Designing an antibody against an EexN family lipoprotein

The target was an EexN family lipoprotein from Enterobacteriaceae, possibly just one domain of it. The site comprised several helical stretches and an intervening loop, and the binder was an antibody Fv. All structures and binding outcomes here were computed, and none was measured.

Target sequence: MKSLKYILMGITVLTAAACNAEPEVKTAEWYMQHHDEVLAKYKECKAAQDNSYGGTGYSDDCKNVLKASNQIKDPDFIKALNKVRLEYAKEILNK

Starting antibody: VH: QVQLQHSGGGLEQPGGSLRISCAASGFDFSKTAMSWVRQAPGKGLQWVSTINGDGSRTHYADSVRGRFTVSRDTSKNMVYLQMNSLRVEDTALYYCVKKVDNFEFWGQGTLVTVSS VL: DIQMTQSPATLSVSPGETVTLSCRASQSIGDELAWYRHKAGQAPMILVSGASRRASGAPARFSGSGYGTEFTLTITSLQSEDFAVYYCLQRNEIPLTFGQGTKVEVK

Predicted starting complex, target first:
Amino acid sequence: MKSLKYILMGITVLTAAACNAEPEVKTAEWYMQHHDEVLAKYKECKAAQDNSYGGTGYSDDCKNVLKASNQIKDPDFIKALNKVRLEYAKEILNK
Amino acid sequence: QVQLQHSGGGLEQPGGSLRISCAASGFDFSKTAMSWVRQAPGKGLQWVSTINGDGSRTHYADSVRGRFTVSRDTSKNMVYLQMNSLRVEDTALYYCVKKVDNFEFWGQGTLVTVSS
Amino acid sequence: DIQMTQSPATLSVSPGETVTLSCRASQSIGDELAWYRHKAGQAPMILVSGASRRASGAPARFSGSGYGTEFTLTITSLQSEDFAVYYCLQRNEIPLTFGQGTKVEVK
């Protein structure tokens, strides 16, 4: 269960039933296993990157999202990402 | 069709001023940064300046800071580079550049020549 | 400032060959590296961003690799339009800095 939204989990280790809780810091490796999170954040992270003046112009969370987006090889993910990328491009490139 | 059209450029004397422009069409100008990159004759590429989408943040290479000002007019989809106190070493072909996702668009460049 | 050093300075090769160009950063830049081809009389063309993501519109014969301080661009089966100057660019921090370029020329 990768997309559980309401798993209560603190910074410390909790019960086994909460093993799917979101960590406080999400790594690129974490995003590799949470494809829906990458898809959900792609447009905002790409927009921040495209509006930056270098790597210091957007967050480490977004760097990890975008790194994972490049590394995930699952065909269903790639298809879904291309749809999100098309949507983003239409917003910026006037169709 | 994204297009970046240069205007301005030309010949100036050292100490003079010149404004070069880049007109953008085919995209939402207000959401992404624009950069100026130049190439002096016989030299490599050099980043000059960047302005973010709403113009609130600007950055400059050390060699031009205090002399050049980057600005934008969102209503006209224009980016400008005001070049004051020109030096011979500012002689270069100046490109405007915009990144959108996996695309990157470069204008064809405008030549600025500074000589006495 | 991060210095970008490209090698070799010049590469003399024949059409159809496969070549590898190198770019070294003076400190870690993660994957914040882009590659460009610059043909005389034309605007530079981006080939790779994010060290390894081929840019939209870049030919499939271009591929990038690397992380941290060491990066490569591989061009398989060189075409006539590939005889040009190649630049790497770090985008990790201001000031953005290019390498000095690698000239790829006909043997």

Heavy and light chain residues carry the prefixes H: and L:, and target residues carry none. Numbering is sequential along each chain rather than following an antibody scheme.

At the start, heavy CDR3 met the target's charged K46, D50 and R85 and joined heavy CDR1 against the hydrophobic I92 and L93. Both chains approached the stretch from N51 to Y58. Each design was built on, and compared with, the best so far, called the template.

When H:F27->Y and H:D101->P were introduced together, predicted binding declined sharply. In CDR3, the aspartate had formed salt bridges with K46 and R85 and hydrogen bonds with Y42 and D50. Proline, lacking both charge and a backbone NH, merely rested against Y88, A89 and I92. In CDR1, tyrosine kept L93 but lost I92. The lost polar network was the likelier cause, though neither mutation was tested alone.

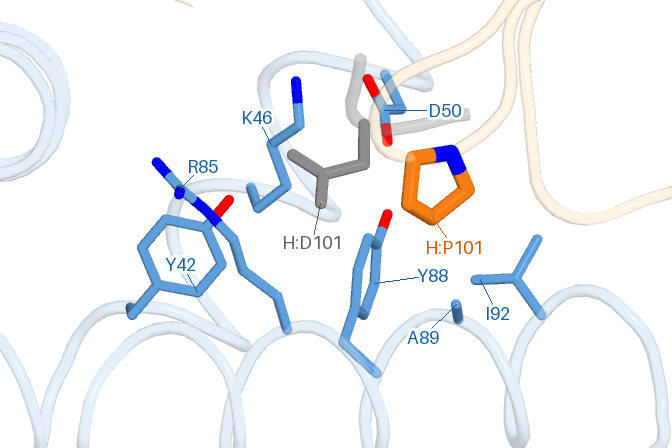
H:D101->P near Y42, K46, D50 and R85, with the old side chain gray, the new one orange and target residues blue. Here and below, any dashes link polar atoms that lie close in one sampled model; the text follows the consensus of the predictions, so the two can differ.

For L:I94->Y, in CDR3, predicted binding was higher. Isoleucine had leaned on Y53, whereas tyrosine lay against G55 and hydrogen-bonded to the backbone of S52 and G54. Glycine-rich loops expose their backbone, which probably suited a flat ring with a polar tip. H:E104 and L:Y36 also gained contacts with Y53. This design became the template.

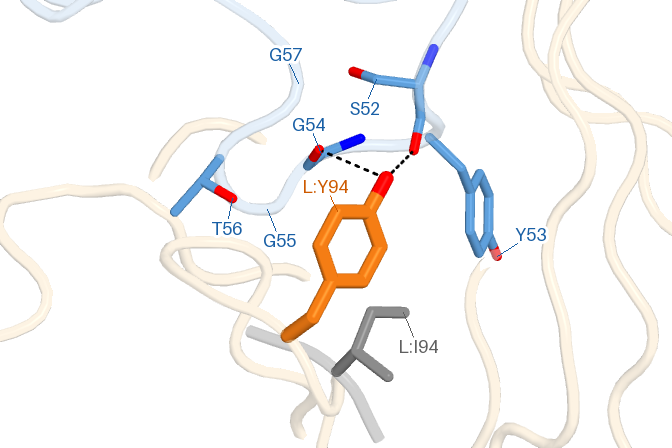
L:I94->Y beside the target segment from S52 to G57.

The mutation L:L96->Y, also in CDR3, appeared neutral for predicted binding. Tyrosine preserved leucine's contact with Y53 and added a hydrogen bond to the S52 backbone, but L:S52 lost one to N70. Gains and losses may have cancelled, and leucine stayed.

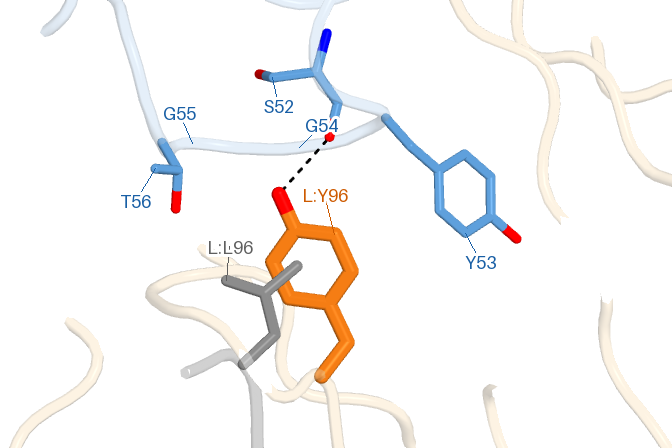
L:L96->Y beside S52, Y53 and G54.

With H:G53->N and L:E93->D, the interaction was predicted to be favoured. In heavy CDR2, asparagine kept glycine's backbone hydrogen bond to N51 and added one through its side chain, as paired amides can. In light CDR3, either acid only grazed G55 and T56. Elsewhere, H:N102 gained a hydrogen bond to R85. Credit could not be divided, and both mutations entered the template.

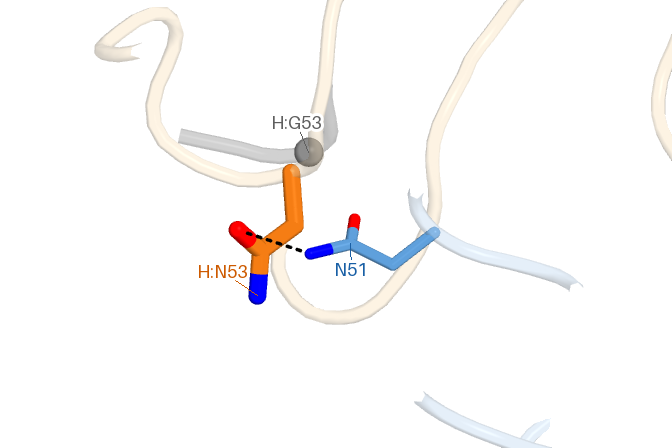
H:G53->N next to N51.

When H:T32->Y and L:Y94->H were introduced, predicted binding fell steeply. The complex could not be modelled reliably, so the new contacts were unknown. The CDR1 threonine had just brushed N51 and I92, and a large ring may not have fitted there. Alternatively, histidine may have fallen short of the loop backbone that tyrosine reached. The template was unchanged.

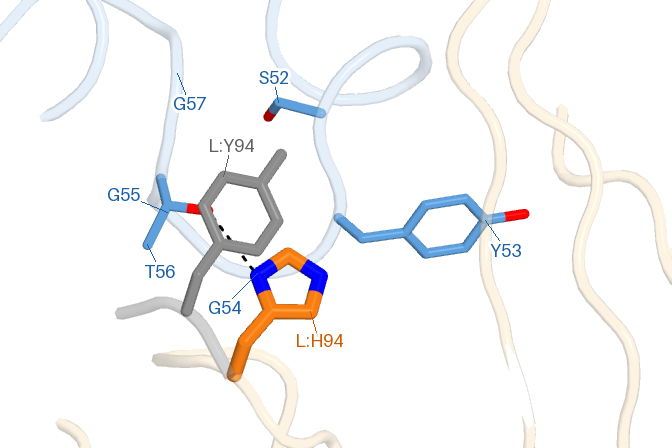
L:Y94->H with target residues S52 to G57.

For H:S35->A, in CDR1, predicted binding was much lower, and the antibody's placement was again uncertain. Serine had sat against Y53. Only a hydroxyl was removed, which perhaps had helped shape the pocket around that ring, but the contacts did not establish a reason. Serine was retained.

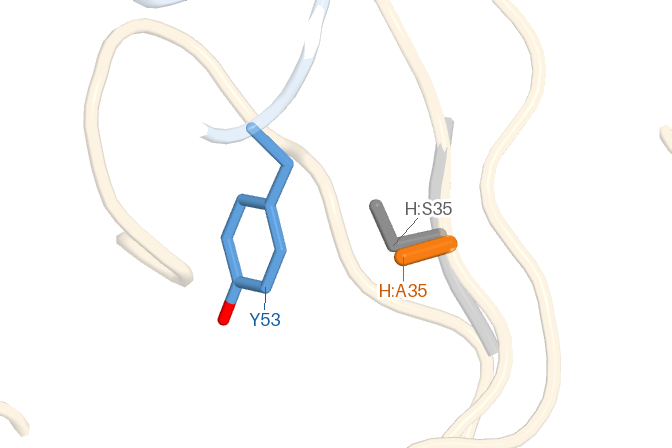
H:S35->A near Y53, with the variant laid onto the template's pose.

Shortening a CDR3 acid with H:E104->D seemed to hurt modelled binding badly. Glutamate had both hydrogen-bonded to Y53 and nestled against it. Aspartate kept only the bond, and H:N52 lost touch with N51. Glutamate's extra methylene probably helped enclose the ring, so it stayed.

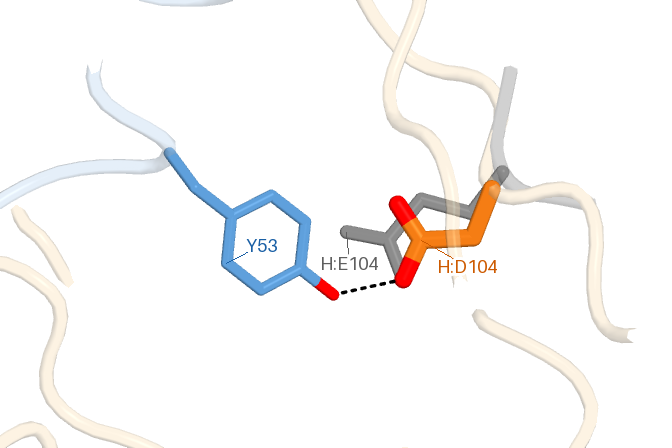
H:E104->D next to Y53.

Under H:N52->R, in CDR2, the interaction was predicted to be disfavoured. Asparagine had fitted against N51, while arginine only skimmed N51 and G57. The long, charged side chain apparently suited this neutral patch less well, even though H:A33 regained a hydrogen bond to N51. It was discarded.

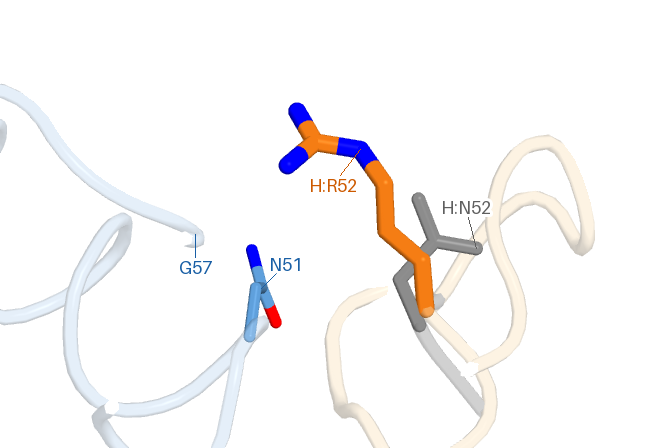
H:N52->R near N51 and G57.

When H:F27->I was introduced, predicted binding held steady. Phenylalanine touched L93 in this template, and isoleucine reached both I92 and L93. This hydrophobic patch seemed to accept an aliphatic side chain as readily as a ring. The template kept phenylalanine.

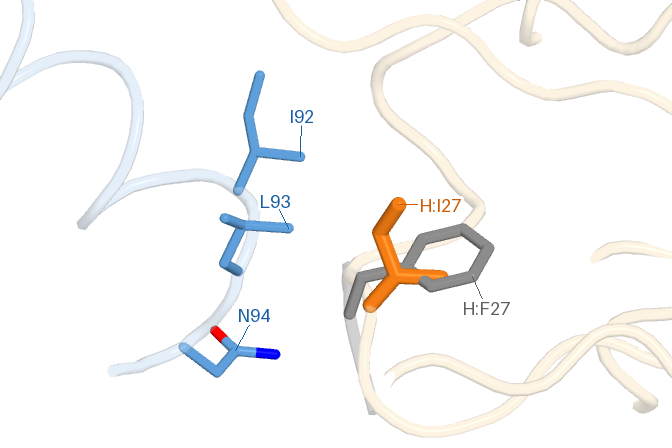
H:F27->I beside I92, L93 and N94.

For L:D31->S, in CDR1, predicted binding was far lower. Aspartate had made only glancing contact with K67 and N70, and serine only with K67. Attraction between the acid and the lysine may have mattered, and several contacts loosened elsewhere, but this hardly explained so large a drop. Aspartate remained.

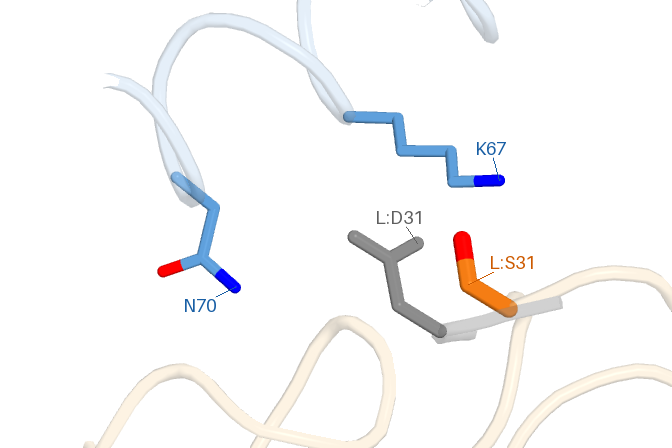
L:D31->S near K67 and N70.

The CDR1 mutation H:A33->G seemed to help modelled binding. Alanine had pressed against N51, whereas glycine made a backbone hydrogen bond to it, as H:K31 now did too. Removing the methyl group plausibly let the main chain settle closer, although H:N53 lost its hydrogen bonds to N51. This design became the template.

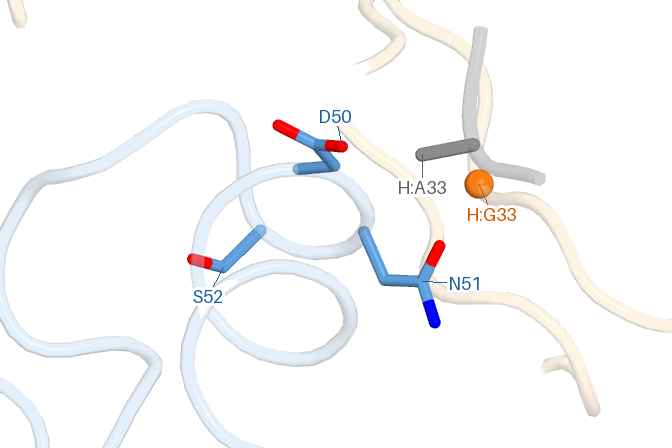
H:A33->G beside D50, N51 and S52.

With H:V97->Y and L:Y94->N, the interaction was predicted to be strongly disfavoured. In heavy CDR3, tyrosine contacted Y53 as valine had. The light chain asparagine still bonded to the S52 backbone but shifted toward Y53, leaving G55, T56 and G57 uncovered. H:W47 also lost Y53. Poorer loop coverage or a crowded pocket could have been responsible, and neither mutation was kept.

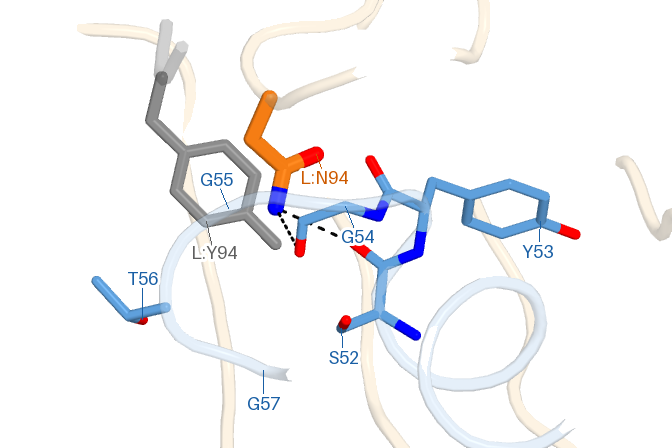
L:Y94->N along the segment from S52 to G57.

When L:Y94->F and L:L96->N were introduced, predicted binding declined greatly. Without the hydroxyl, phenylalanine lost the bonds to S52 and G54 and lay against Y53 and G54. Asparagine traded leucine's nonpolar contact with Y53 for a hydrogen bond to its backbone. The pair was dropped.

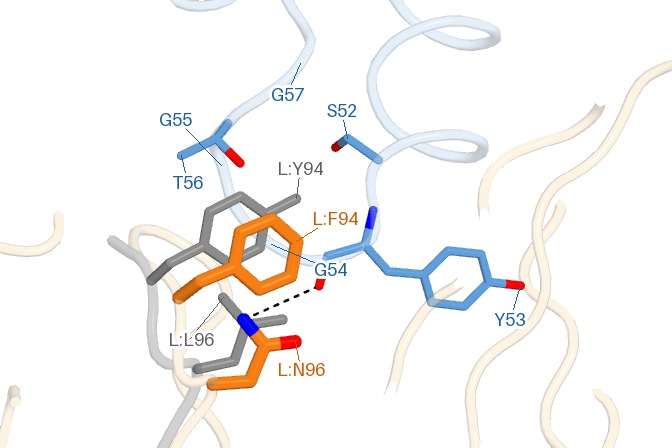
L:Y94->F and L:L96->N around target residues S52 to G57.

For L:L96->N alone, predicted binding was lower. Asparagine scarcely reached Y53, and H:W47 lost it too, despite new backbone bonds to Y53 from H:G33 and H:V97. Since leucine and tyrosine had both served here, the ring probably needed a sizeable nonpolar neighbour. The smaller loss suggested that L:Y94->F had added harm in the pair. Leucine stayed.

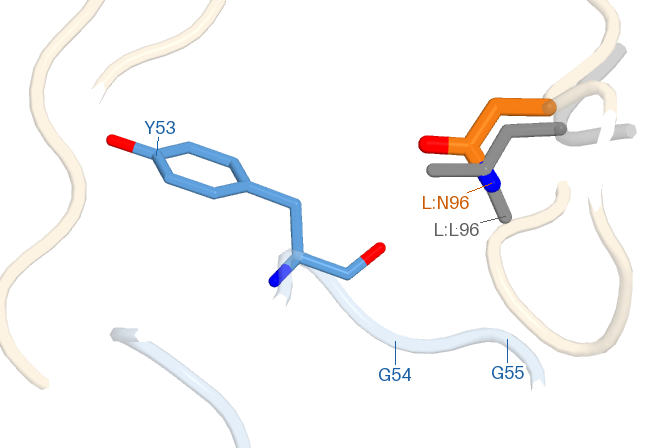
L:L96->N beside Y53, G54 and G55.

The reversion H:N53->G appeared neutral for predicted binding. Asparagine had rested on N51, and glycine hardly met it. With its hydrogen bonds already gone since H:A33->G, the side chain seemed to contribute little. The template nevertheless kept it.

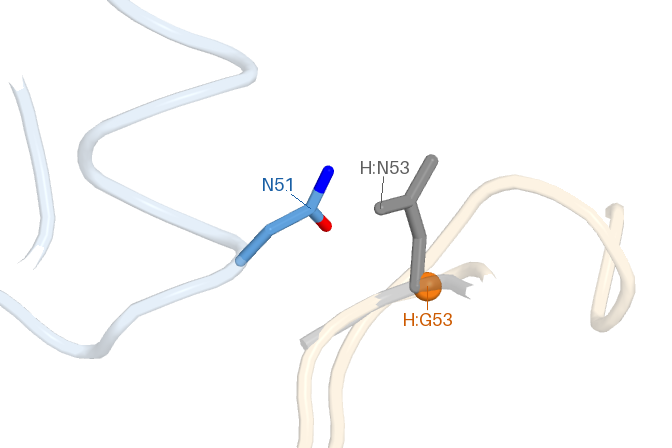
H:N53->G next to N51.

With H:D28->A and L:G50->E, the interaction was predicted to be favoured. In heavy CDR1, alanine kept the backbone hydrogen bond to I92 and added nonpolar contact with it. In light CDR2, glycine had been only marginally near N70, whereas glutamate hydrogen-bonded to it and formed a salt bridge with K46. Either could have helped, and both were kept.

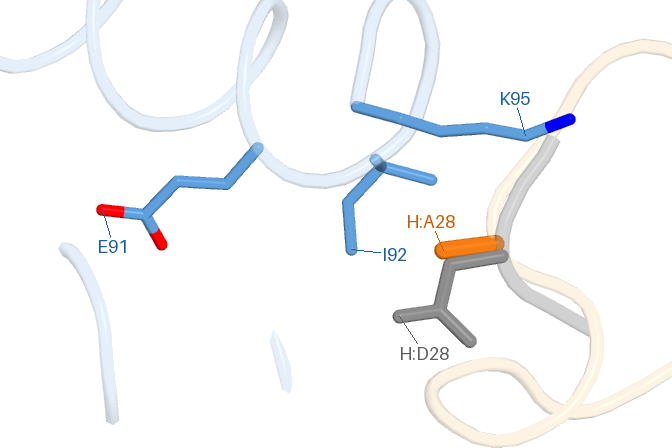
H:D28->A near E91, I92 and K95.

This design was the best overall, with a confidently modelled interface and far better predicted binding than the start. It carried H:D28->A, H:A33->G, H:G53->N, L:G50->E, L:E93->D and L:I94->Y.

Final antibody: VH: QVQLQHSGGGLEQPGGSLRISCAASGFAFSKTGMSWVRQAPGKGLQWVSTINNDGSRTHYADSVRGRFTVSRDTSKNMVYLQMNSLRVEDTALYYCVKKVDNFEFWGQGTLVTVSS VL: DIQMTQSPATLSVSPGETVTLSCRASQSIGDELAWYRHKAGQAPMILVSEASRRASGAPARFSGSGYGTEFTLTITSLQSEDFAVYYCLQRNDYPLTFGQGTKVEVK

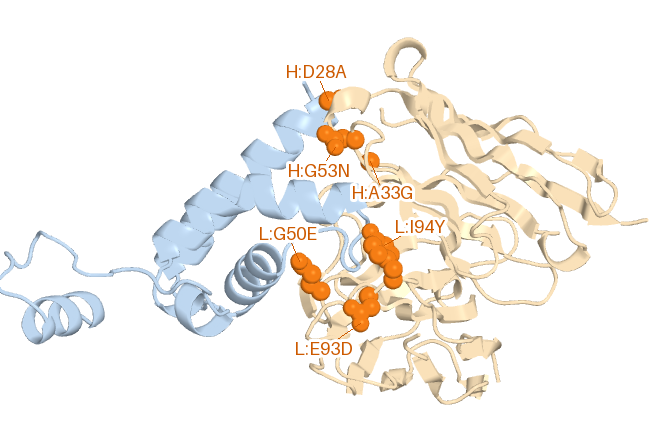
The final complex, with the target pale blue, the binder pale orange and side chains that differ from the start as orange spheres.

The predictions favoured enclosing Y53 between both chains, with serine at H:35, full-length glutamate at H:104 and leucine or tyrosine at L:96. The glycine-rich loop was best served by tyrosine at L:94, whose ring covered it while the hydroxyl bonded to its backbone. N51 suited glycine at H:33 and asparagine at H:52.

On the helices, the favoured designs placed acids at H:101 and L:50 against K46, aspartate at L:31 near K67 and N70, and H:K99 against D50. I92 and L93 took hydrophobic partners at H:27, H:28 and H:100. The predictions argued against trimming the side chains around Y53, putting arginine at H:52 and removing the acid at L:31. Replacing H:D101 or L:Y94 also looked risky, although those mutations were only tested in pairs.